Changing an antibody Fv against an Asticcacaulis polyketide cyclase/dehydrase

The target is a polyketide cyclase/dehydrase from Asticcacaulis: MALKVEKRIGIQTPVDTVYEILQDIEGWVQWSPIHKEAKGKLGFGAPVRFMEHYEGLGDWEINGFVSDWSPLSHIHIGVPKKFYEGSLIRFYELNILSDTACDFAIGAQFSGFLSEREGKKYRSYLREGFAKFAEALKAKAEGTI

The starting Fv, numbered sequentially along each chain: VH: QVQLVQSGAEVKKPGSSVKVSCKASGGLFRRHIYSWVRQAPGQGLEWMGWILAALSETNYAQKFQGRVIITADESSNTAYMELNSLKSEDTAVYYCAKTIFQKISGDYGNPLRITVIWGQGTMVTVSS VL: DIVLTQTPLSLPVSLGDQASISCRSSQSLLNYYGNSNLHWYLQKPGQSPKLLIYKVSNRASGVPDRFSGSGSGTDFTLKISRVEAEDLGVYFCSQSHSPLRVTFGAGTKLELK

Computed backbone of the complex, before any changes:
Amino acid sequence: MALKVEKRIGIQTPVDTVYEILQDIEGWVQWSPIHKEAKGKLGFGAPVRFMEHYEGLGDWEINGFVSDWSPLSHIHIGVPKKFYEGSLIRFYELNILSDTACDFAIGAQFSGFLSEREGKKYRSYLREGFAKFAEALKAKAEGTI
Amino acid sequence: QVQLVQSGAEVKKPGSSVKVSCKASGGLFRRHIYSWVRQAPGQGLEWMGWILAALSETNYAQKFQGRVIITADESSNTAYMELNSLKSEDTAVYYCAKTIFQKISGDYGNPLRITVIWGQGTMVTVSS
Amino acid sequence: DIVLTQTPLSLPVSLGDQASISCRSSQSLLNYYGNSNLHWYLQKPGQSPKLLIYKVSNRASGVPDRFSGSGSGTDFTLKISRVEAEDLGVYFCSQSHSPLRVTFGAGTKLELK
């Protein structure tokens, strides 16, 4: 069983508007309140690096790769784990609600005993940061920043 | 229900071009991937490329790079496939198909990509 | 591009026979999630292809349980436990391992002896 930490938000724009913001990973530092660094371009297996900051927790480094994506639908970043420990997936998901509205989710899935313990330890800080990311994405997509 | 209706059969000479249309019914045309697949007589299916109009994105199979142009007209909900420099081996039925990317929220172990809706096909005959 | 090789290209059967069709991929289709995006279609004469099996072993809606899929990595098999007349046609495997590059096998014609 996996541990999932997730925040969802409705965005009153077409899904393509939100996807265009998300697919520009290196542009995230310009609007995301949690990203100090964001490096990478979409490509199957392409490397992605984040340096994130979570209030109360501090900095969190992600060195991963695009494990999957589908235009207008989702971006998944797989984060390799050393020992027998399972996995970490960062996910950015879109669902079309109408021609003018979509649903966005950001989160992390921790799989394997040790990974899930890490997730439980930090989940409240991650939820707060993910909420800030989601709100900033909504504001940028809707043109209020 | 969504249907894909393609233009009629065509007979072409070698060296010419063909443009096949695929009209989609239903909403959200510009936000779905429409693929083109051909099938030579008695042979298998050959993927040619796709378009996603919302992002002005196309992708072509390497075999067809430089000869195929896939476009979309959002006002008419119609995708087009144009194949240039026709040869006799381009004789085939050409299908458009809507590709669905299905995922279950919270189930990140099983992203699903399948082609679920096919047009009726358009026979293109290239005869010398 | 990922090449899918089907065998046999023609499979003559009698009704009630078990049938088995192989699909081999030029590279592993195992993804980070431990799954393979390898699918099976049936195309009957004069018709567009129809999905039978998705992601190796999952039957599409309305597909009878006499159809089953198996395999992993590079080797995949479609089985029909008892062939019926409605099962005749051409079977294709297809892969969508990379989200941007789909390919198909050459097809296997299931036909009466």

Every structure and binding outcome here comes from computational prediction, not measurement.

1. The first round tries heavy F101H/P111T. Phe101 rests on target Ser70, and Pro111, also in CDR-H3, grazes target His76. Taken together, the changes appear to strongly disfavor predicted binding, so the start remains the baseline. The variant cannot be placed reliably on the target. A more polar ring or a loop loosened by losing proline could be responsible.

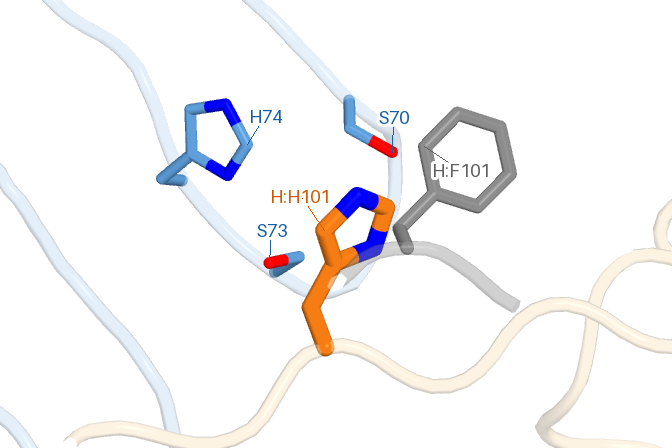
Heavy F101H near target Ser70, Ser73 and His74, with the old side chain gray, the new one orange and target residues blue. Here and below, any dashes link polar atoms that lie close in one sampled model; the description keeps to bonds found in a majority of the models.

2. Next come heavy R31I/Y108V and light Y32N. Heavy Arg31 forms salt bridges with target Asp16 and Asp99, heavy Tyr108 touches target Lys4, and light Tyr32 lies across target strand residues including Phe65 and Ile89. Flag on this set: possible large loss of predicted affinity. It is dropped. No dependable pose emerges, so the lost charge and the lost rings cannot be weighed separately.

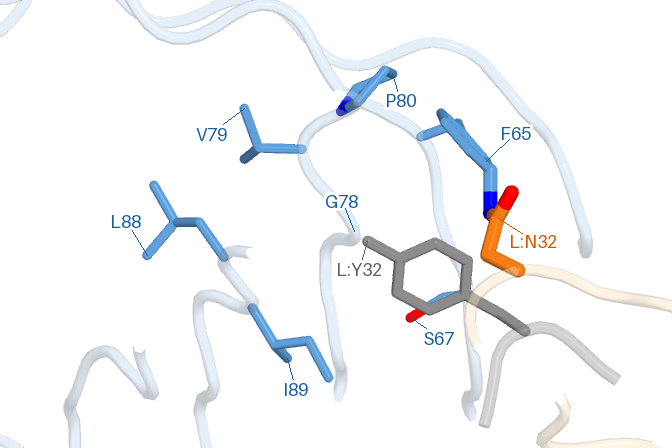
Light Y32N with target Phe65, Ser67, Gly78 and Ile89.

3. This round combines heavy K103R/Y108F with light Y33N. Heavy Lys103 touches target Glu93 and hydrogen-bonds to the target's Leu94 backbone. Heavy Tyr108 meets target Lys4, and light Tyr33 meets target Asp68, His76 and Ile89. Given these changes, the binder is expected to bind worse, and the baseline stays. Arg103 gains a salt bridge to target Glu93 and nearby hydrogen bonds, but Phe108 only brushes Lys4 and Asn33 keeps only Ile89. The pose shifts and packing on target Leu72 and Ile96 is lost, which may outweigh the new bonds.

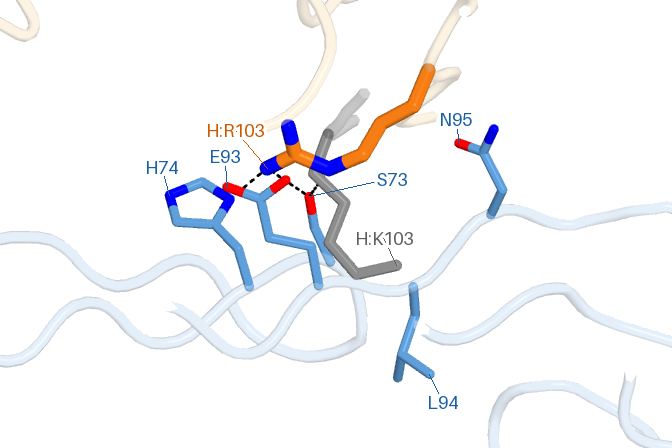
Heavy K103R with target His74, Glu93 and Asn95, the old binder overlaid on the new pose.

4. Heavy R30K/A54V alters residues that meet target Asp16, Arg30 through a salt bridge and Ala54 through packing. As a pair, the changes appear binding-neutral in the prediction and are not kept. Val54 also reaches target Leu72, while Lys30 holds no lasting contact and heavy Arg31 leaves target Val15. The gains and losses may cancel, or each may be minor.

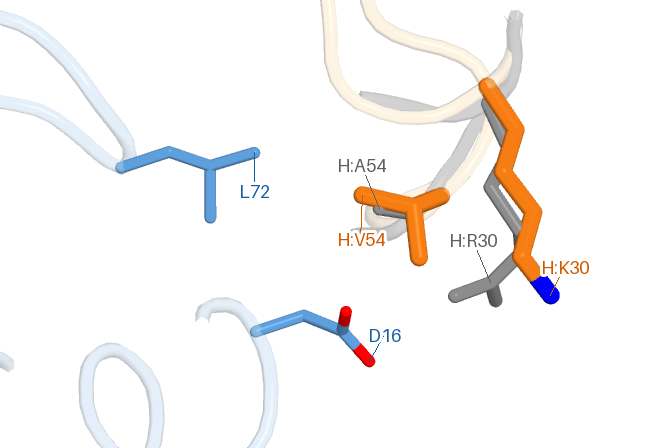
Heavy R30K/A54V with target Asp16 and Leu72.

5. Heavy R31Y replaces the CDR-H1 arginine that touches target Val15 and Leu72 and pairs with Asp16 and Asp99. Flag on R31Y: possible loss of predicted affinity, so the baseline holds. Tyr31 adds packing on target Ile96 and hydrogen-bonds to Asp16, while light Pro99 loses target Phe44. In this background, the ring's packing may not repay the missing salt bridges.

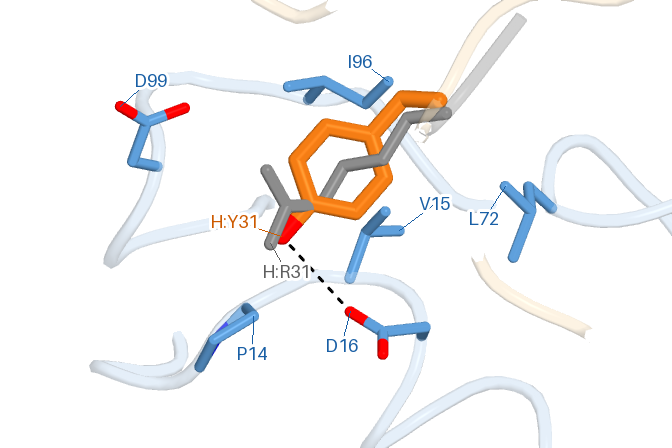
Heavy R31Y with target Val15, Asp16, Leu72, Ile96 and Asp99.

6. Heavy K103F replaces the CDR-H3 lysine beside target Glu93 and the Leu94 backbone. If the binder is given K103F, it is expected to bind better, and this becomes the baseline. Phe103 lies against target His74 and Glu93, with a backbone hydrogen bond to Asn95. Further along, heavy Gly106 now hydrogen-bonds to target Lys4, and heavy Asn110 to Lys4 and Glu6. A flat ring probably seats the loop better on these strands than a flexible cation, despite the nearby acid.

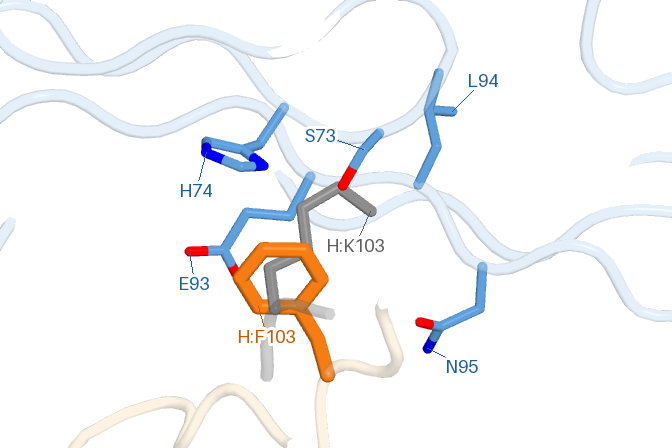
Heavy K103F with target His74, Glu93 and Asn95, the old binder overlaid on the new pose.

7. Heavy L28E comes with light P99F. Leu28 sits against target Ile96, Ser98 and Asp99, and Pro99 against target Phe44. Together, the changes appear to strongly disfavor predicted binding and are discarded. There is no trustworthy pose to inspect. Glutamate might be repelled by target Asp99, or replacing proline might reshape CDR-L3.

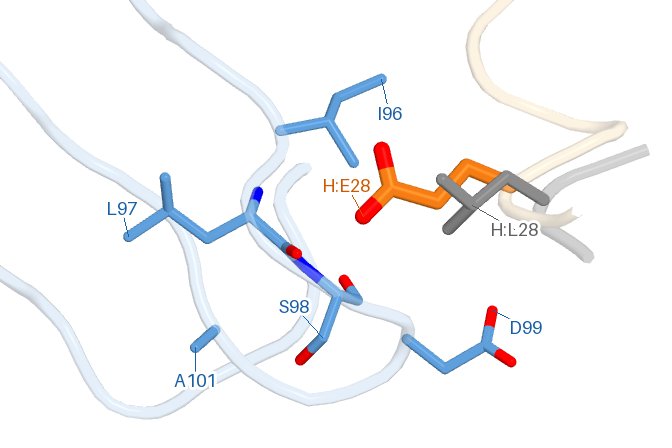
Heavy L28E with target Ile96, Ser98 and Asp99, the variant overlaid on the earlier pose.

8. This round tries heavy L55E/F103V and light Y32A. Heavy Leu55 covers target Tyr19 and Leu72, heavy Phe103 covers target His74 and Glu93, and light Tyr32 spans the target patch around Phe65 and Ile89. Flag on the trio: possible steep drop in predicted affinity. The baseline is unchanged. The complex is too uncertain to read, though charging a hydrophobic contact while shrinking aromatic side chains is plausibly costly.

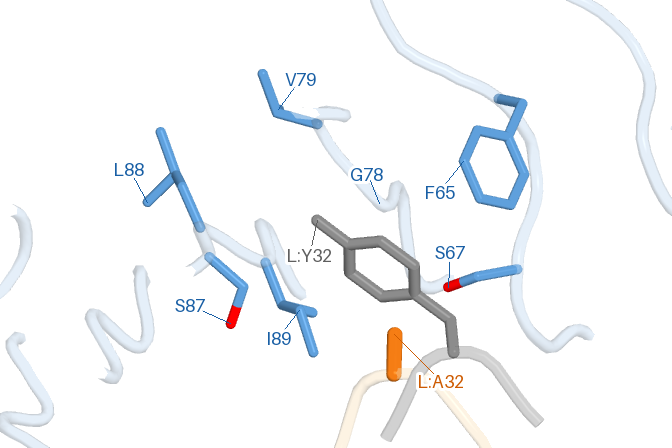
Light Y32A with target Phe65, Gly78, Ser87 and Ile89.

9. Heavy R31Y/S105Y changes Arg31, still paired with target Asp16 and Asp99, and Ser105, which skims target Glu6 and Arg8. With both, the binder is expected to bind better, and they enter the baseline. Tyr31 nestles among target Pro14, Val15, Leu72 and Ile96 and hydrogen-bonds to the Asp99 backbone. Tyr105 lies on target Arg8 and Ala105. Light Asn37 gains a hydrogen bond to target Asp68, while light Tyr33 leaves target His76. Since R31Y alone fared worse, Tyr105 may supply the gain, but heavy Phe103 is now present too and could alter how Tyr31 fits.

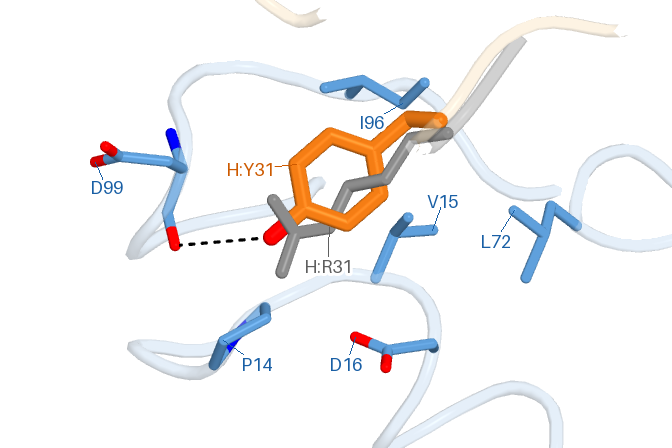
Heavy R31Y with target Pro14, Val15, Leu72, Ile96 and Asp99.

10. Heavy Y108D accompanies light H97R/S98P. Heavy Tyr108 now touches target Met1, light His97 grazes target Phe44, and light Ser98 has no stable partner. As a group, the changes appear to favor predicted binding and are carried forward. Arg97 and Pro98 both meet target Phe44, Pro98 also reaches Asp68 and Trp69, and light Pro99 gains target Pro71. Asp108 makes no lasting contact. A stiffer, better-packed CDR-L3 is a reasonable explanation, although no change is isolated.

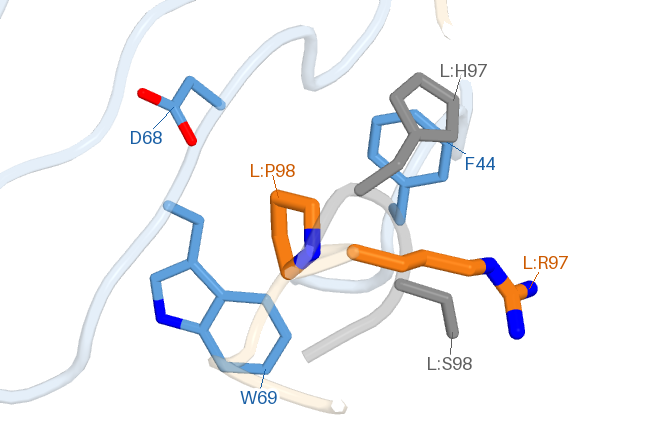
Light H97R/S98P with target Phe44, Asp68 and Trp69, the old binder overlaid on the new pose.

11. Heavy L52F enlarges a CDR-H2 residue resting on target Pro71 and Leu72. Flag on L52F: possible loss of predicted affinity, so leucine stays. Phe52 touches the same residues, but heavy Tyr31 loses target Leu72. The larger ring may crowd its neighbor without reaching anything new.

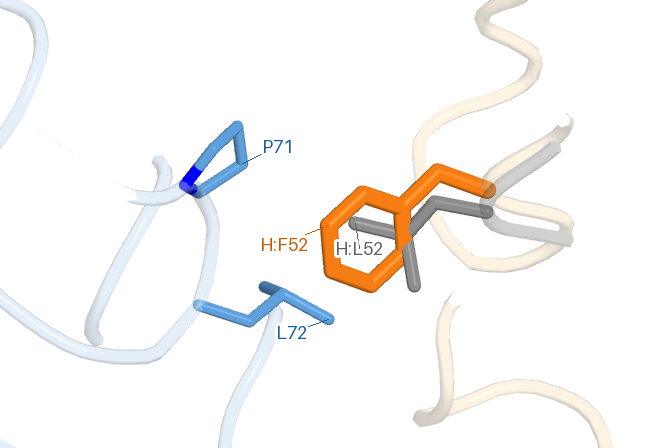
Heavy L52F with target Pro71 and Leu72.

12. Light Y32R replaces the CDR-L1 ring that covers target Phe65, Pro80, Ile89 and their neighbors and hydrogen-bonds to the Val79 backbone. If the binder is given Y32R, it is expected to bind about the same, and the baseline keeps tyrosine. Arg32 hydrogen-bonds to the backbone of target Lys81 and Gly86, while light Tyr33 takes up target Phe65 and Gly78. That handover probably compensates for the missing ring.

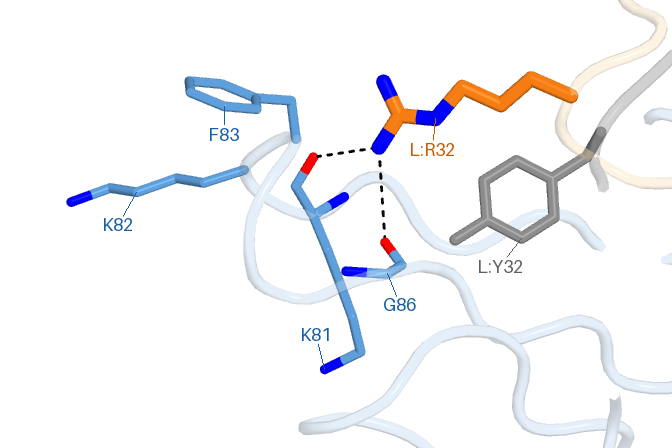
Light Y32R with target Lys81, Phe83 and Gly86, the old binder overlaid on the new pose.

13. Heavy F101D is paired with light Y33T. Phe101 lies on target Ser70, Ser73 and His74, and Tyr33 on target Ser111. Taken together, they appear to strongly disfavor predicted binding and are dropped. Asp101 hardly reaches target Ser70 and Ser73, and Thr33 meets target Ile89. The pose moves, separating heavy Leu28 from target Ser98 and heavy Tyr105 from target Arg8 and Glu93. A short acid may be unable to brace CDR-H3, though the light change could contribute.

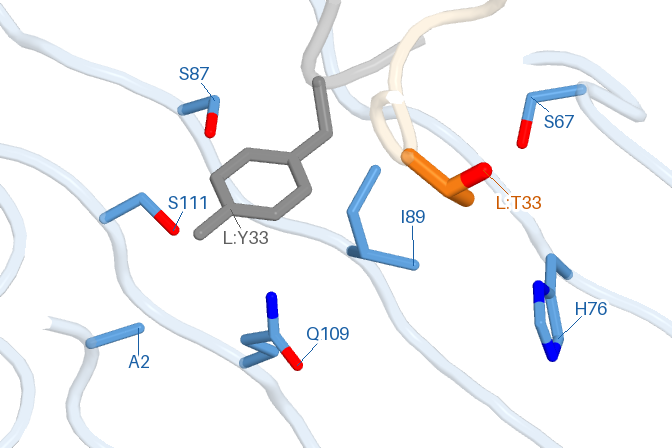
Light Y33T with target His76, Ile89 and Ser111.

14. Next are heavy Y31W and light Y32E/Y33H. Heavy Tyr31 sits among target Val15, Leu72 and Ile96, light Tyr32 on the target's Phe65 patch, and light Tyr33 on target Ser111. Flag on this combination: possible large loss of predicted affinity. It is not kept, and no credible pose is available to explain it. Tryptophan may be too bulky, or changing both light tyrosines may leave neither to cover for the other.

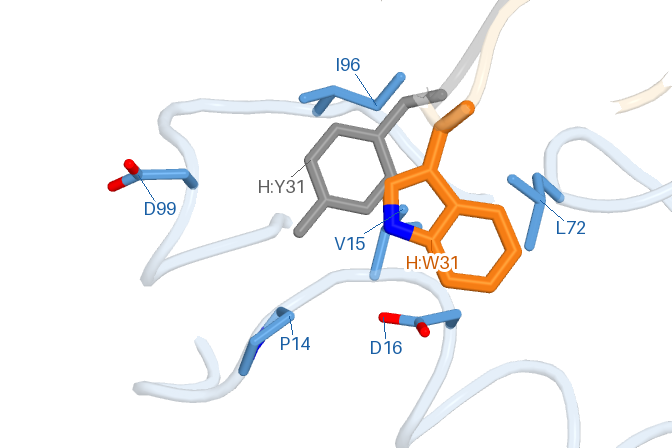
Heavy Y31W with target Val15, Leu72 and Ile96, the variant overlaid on the earlier pose.

15. Heavy R30K changes only the arginine paired with target Asp16. Given R30K, the binder is expected to bind much as before, so the baseline stands. Lys30 finds no steady partner, suggesting that this salt bridge adds little.

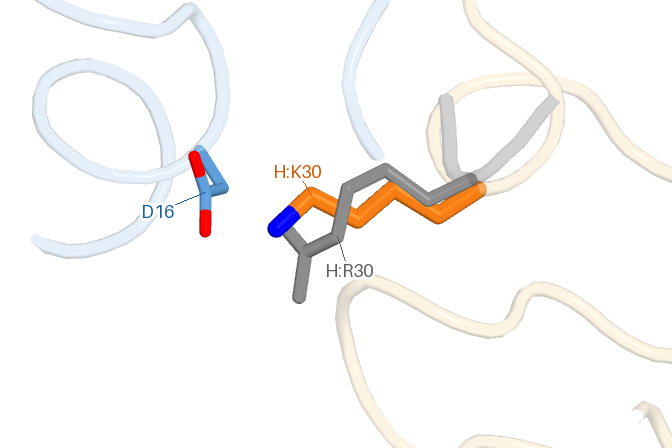
Heavy R30K with target Asp16.

The best design is the round 10 baseline, with heavy R31Y/K103F/S105Y/Y108D and light H97R/S98P. Its interface is modelled with confidence, and it is predicted to bind far better than the start.

Its sequence: VH: QVQLVQSGAEVKKPGSSVKVSCKASGGLFRYHIYSWVRQAPGQGLEWMGWILAALSETNYAQKFQGRVIITADESSNTAYMELNSLKSEDTAVYYCAKTIFQFIYGDDGNPLRITVIWGQGTMVTVSS VL: DIVLTQTPLSLPVSLGDQASISCRSSQSLLNYYGNSNLHWYLQKPGQSPKLLIYKVSNRASGVPDRFSGSGSGTDFTLKISRVEAEDLGVYFCSQSRPPLRVTFGAGTKLELK

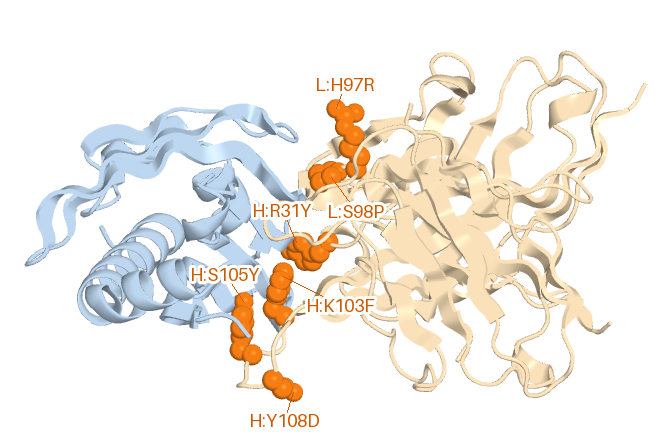
The whole final complex, with the target pale blue, the binder pale orange and side chains that differ from the start as orange spheres.

Against this target, the predictions favor an aromatic CDR-H3: heavy Phe101 by target Ser70, Phe103 on His74 and Glu93, and Tyr105 on Arg8. Only Phe103 shows its benefit in isolation. Around target Leu72 and Ile96, the favored design keeps leucines at heavy 28, 52 and 55. Tyrosine at heavy 31 fits there alongside heavy Phe103 and Tyr105, but is disfavored alone.

On the light side, the predictions favor Arg97, Pro98 and Pro99 over the target's Phe44 and Trp69 patch, and apparently a tyrosine at light 32 or 33 to cover target Phe65. Light 32 tolerates arginine, and heavy 30 tolerates lysine.

They argue against phenylalanine's extra bulk at heavy 52. Acids at heavy 28, 55 or 101, and replacing both light tyrosines, also look worth avoiding, though these appear only in combined changes. Overall, the predictions favor well-fitted packing over added salt bridges.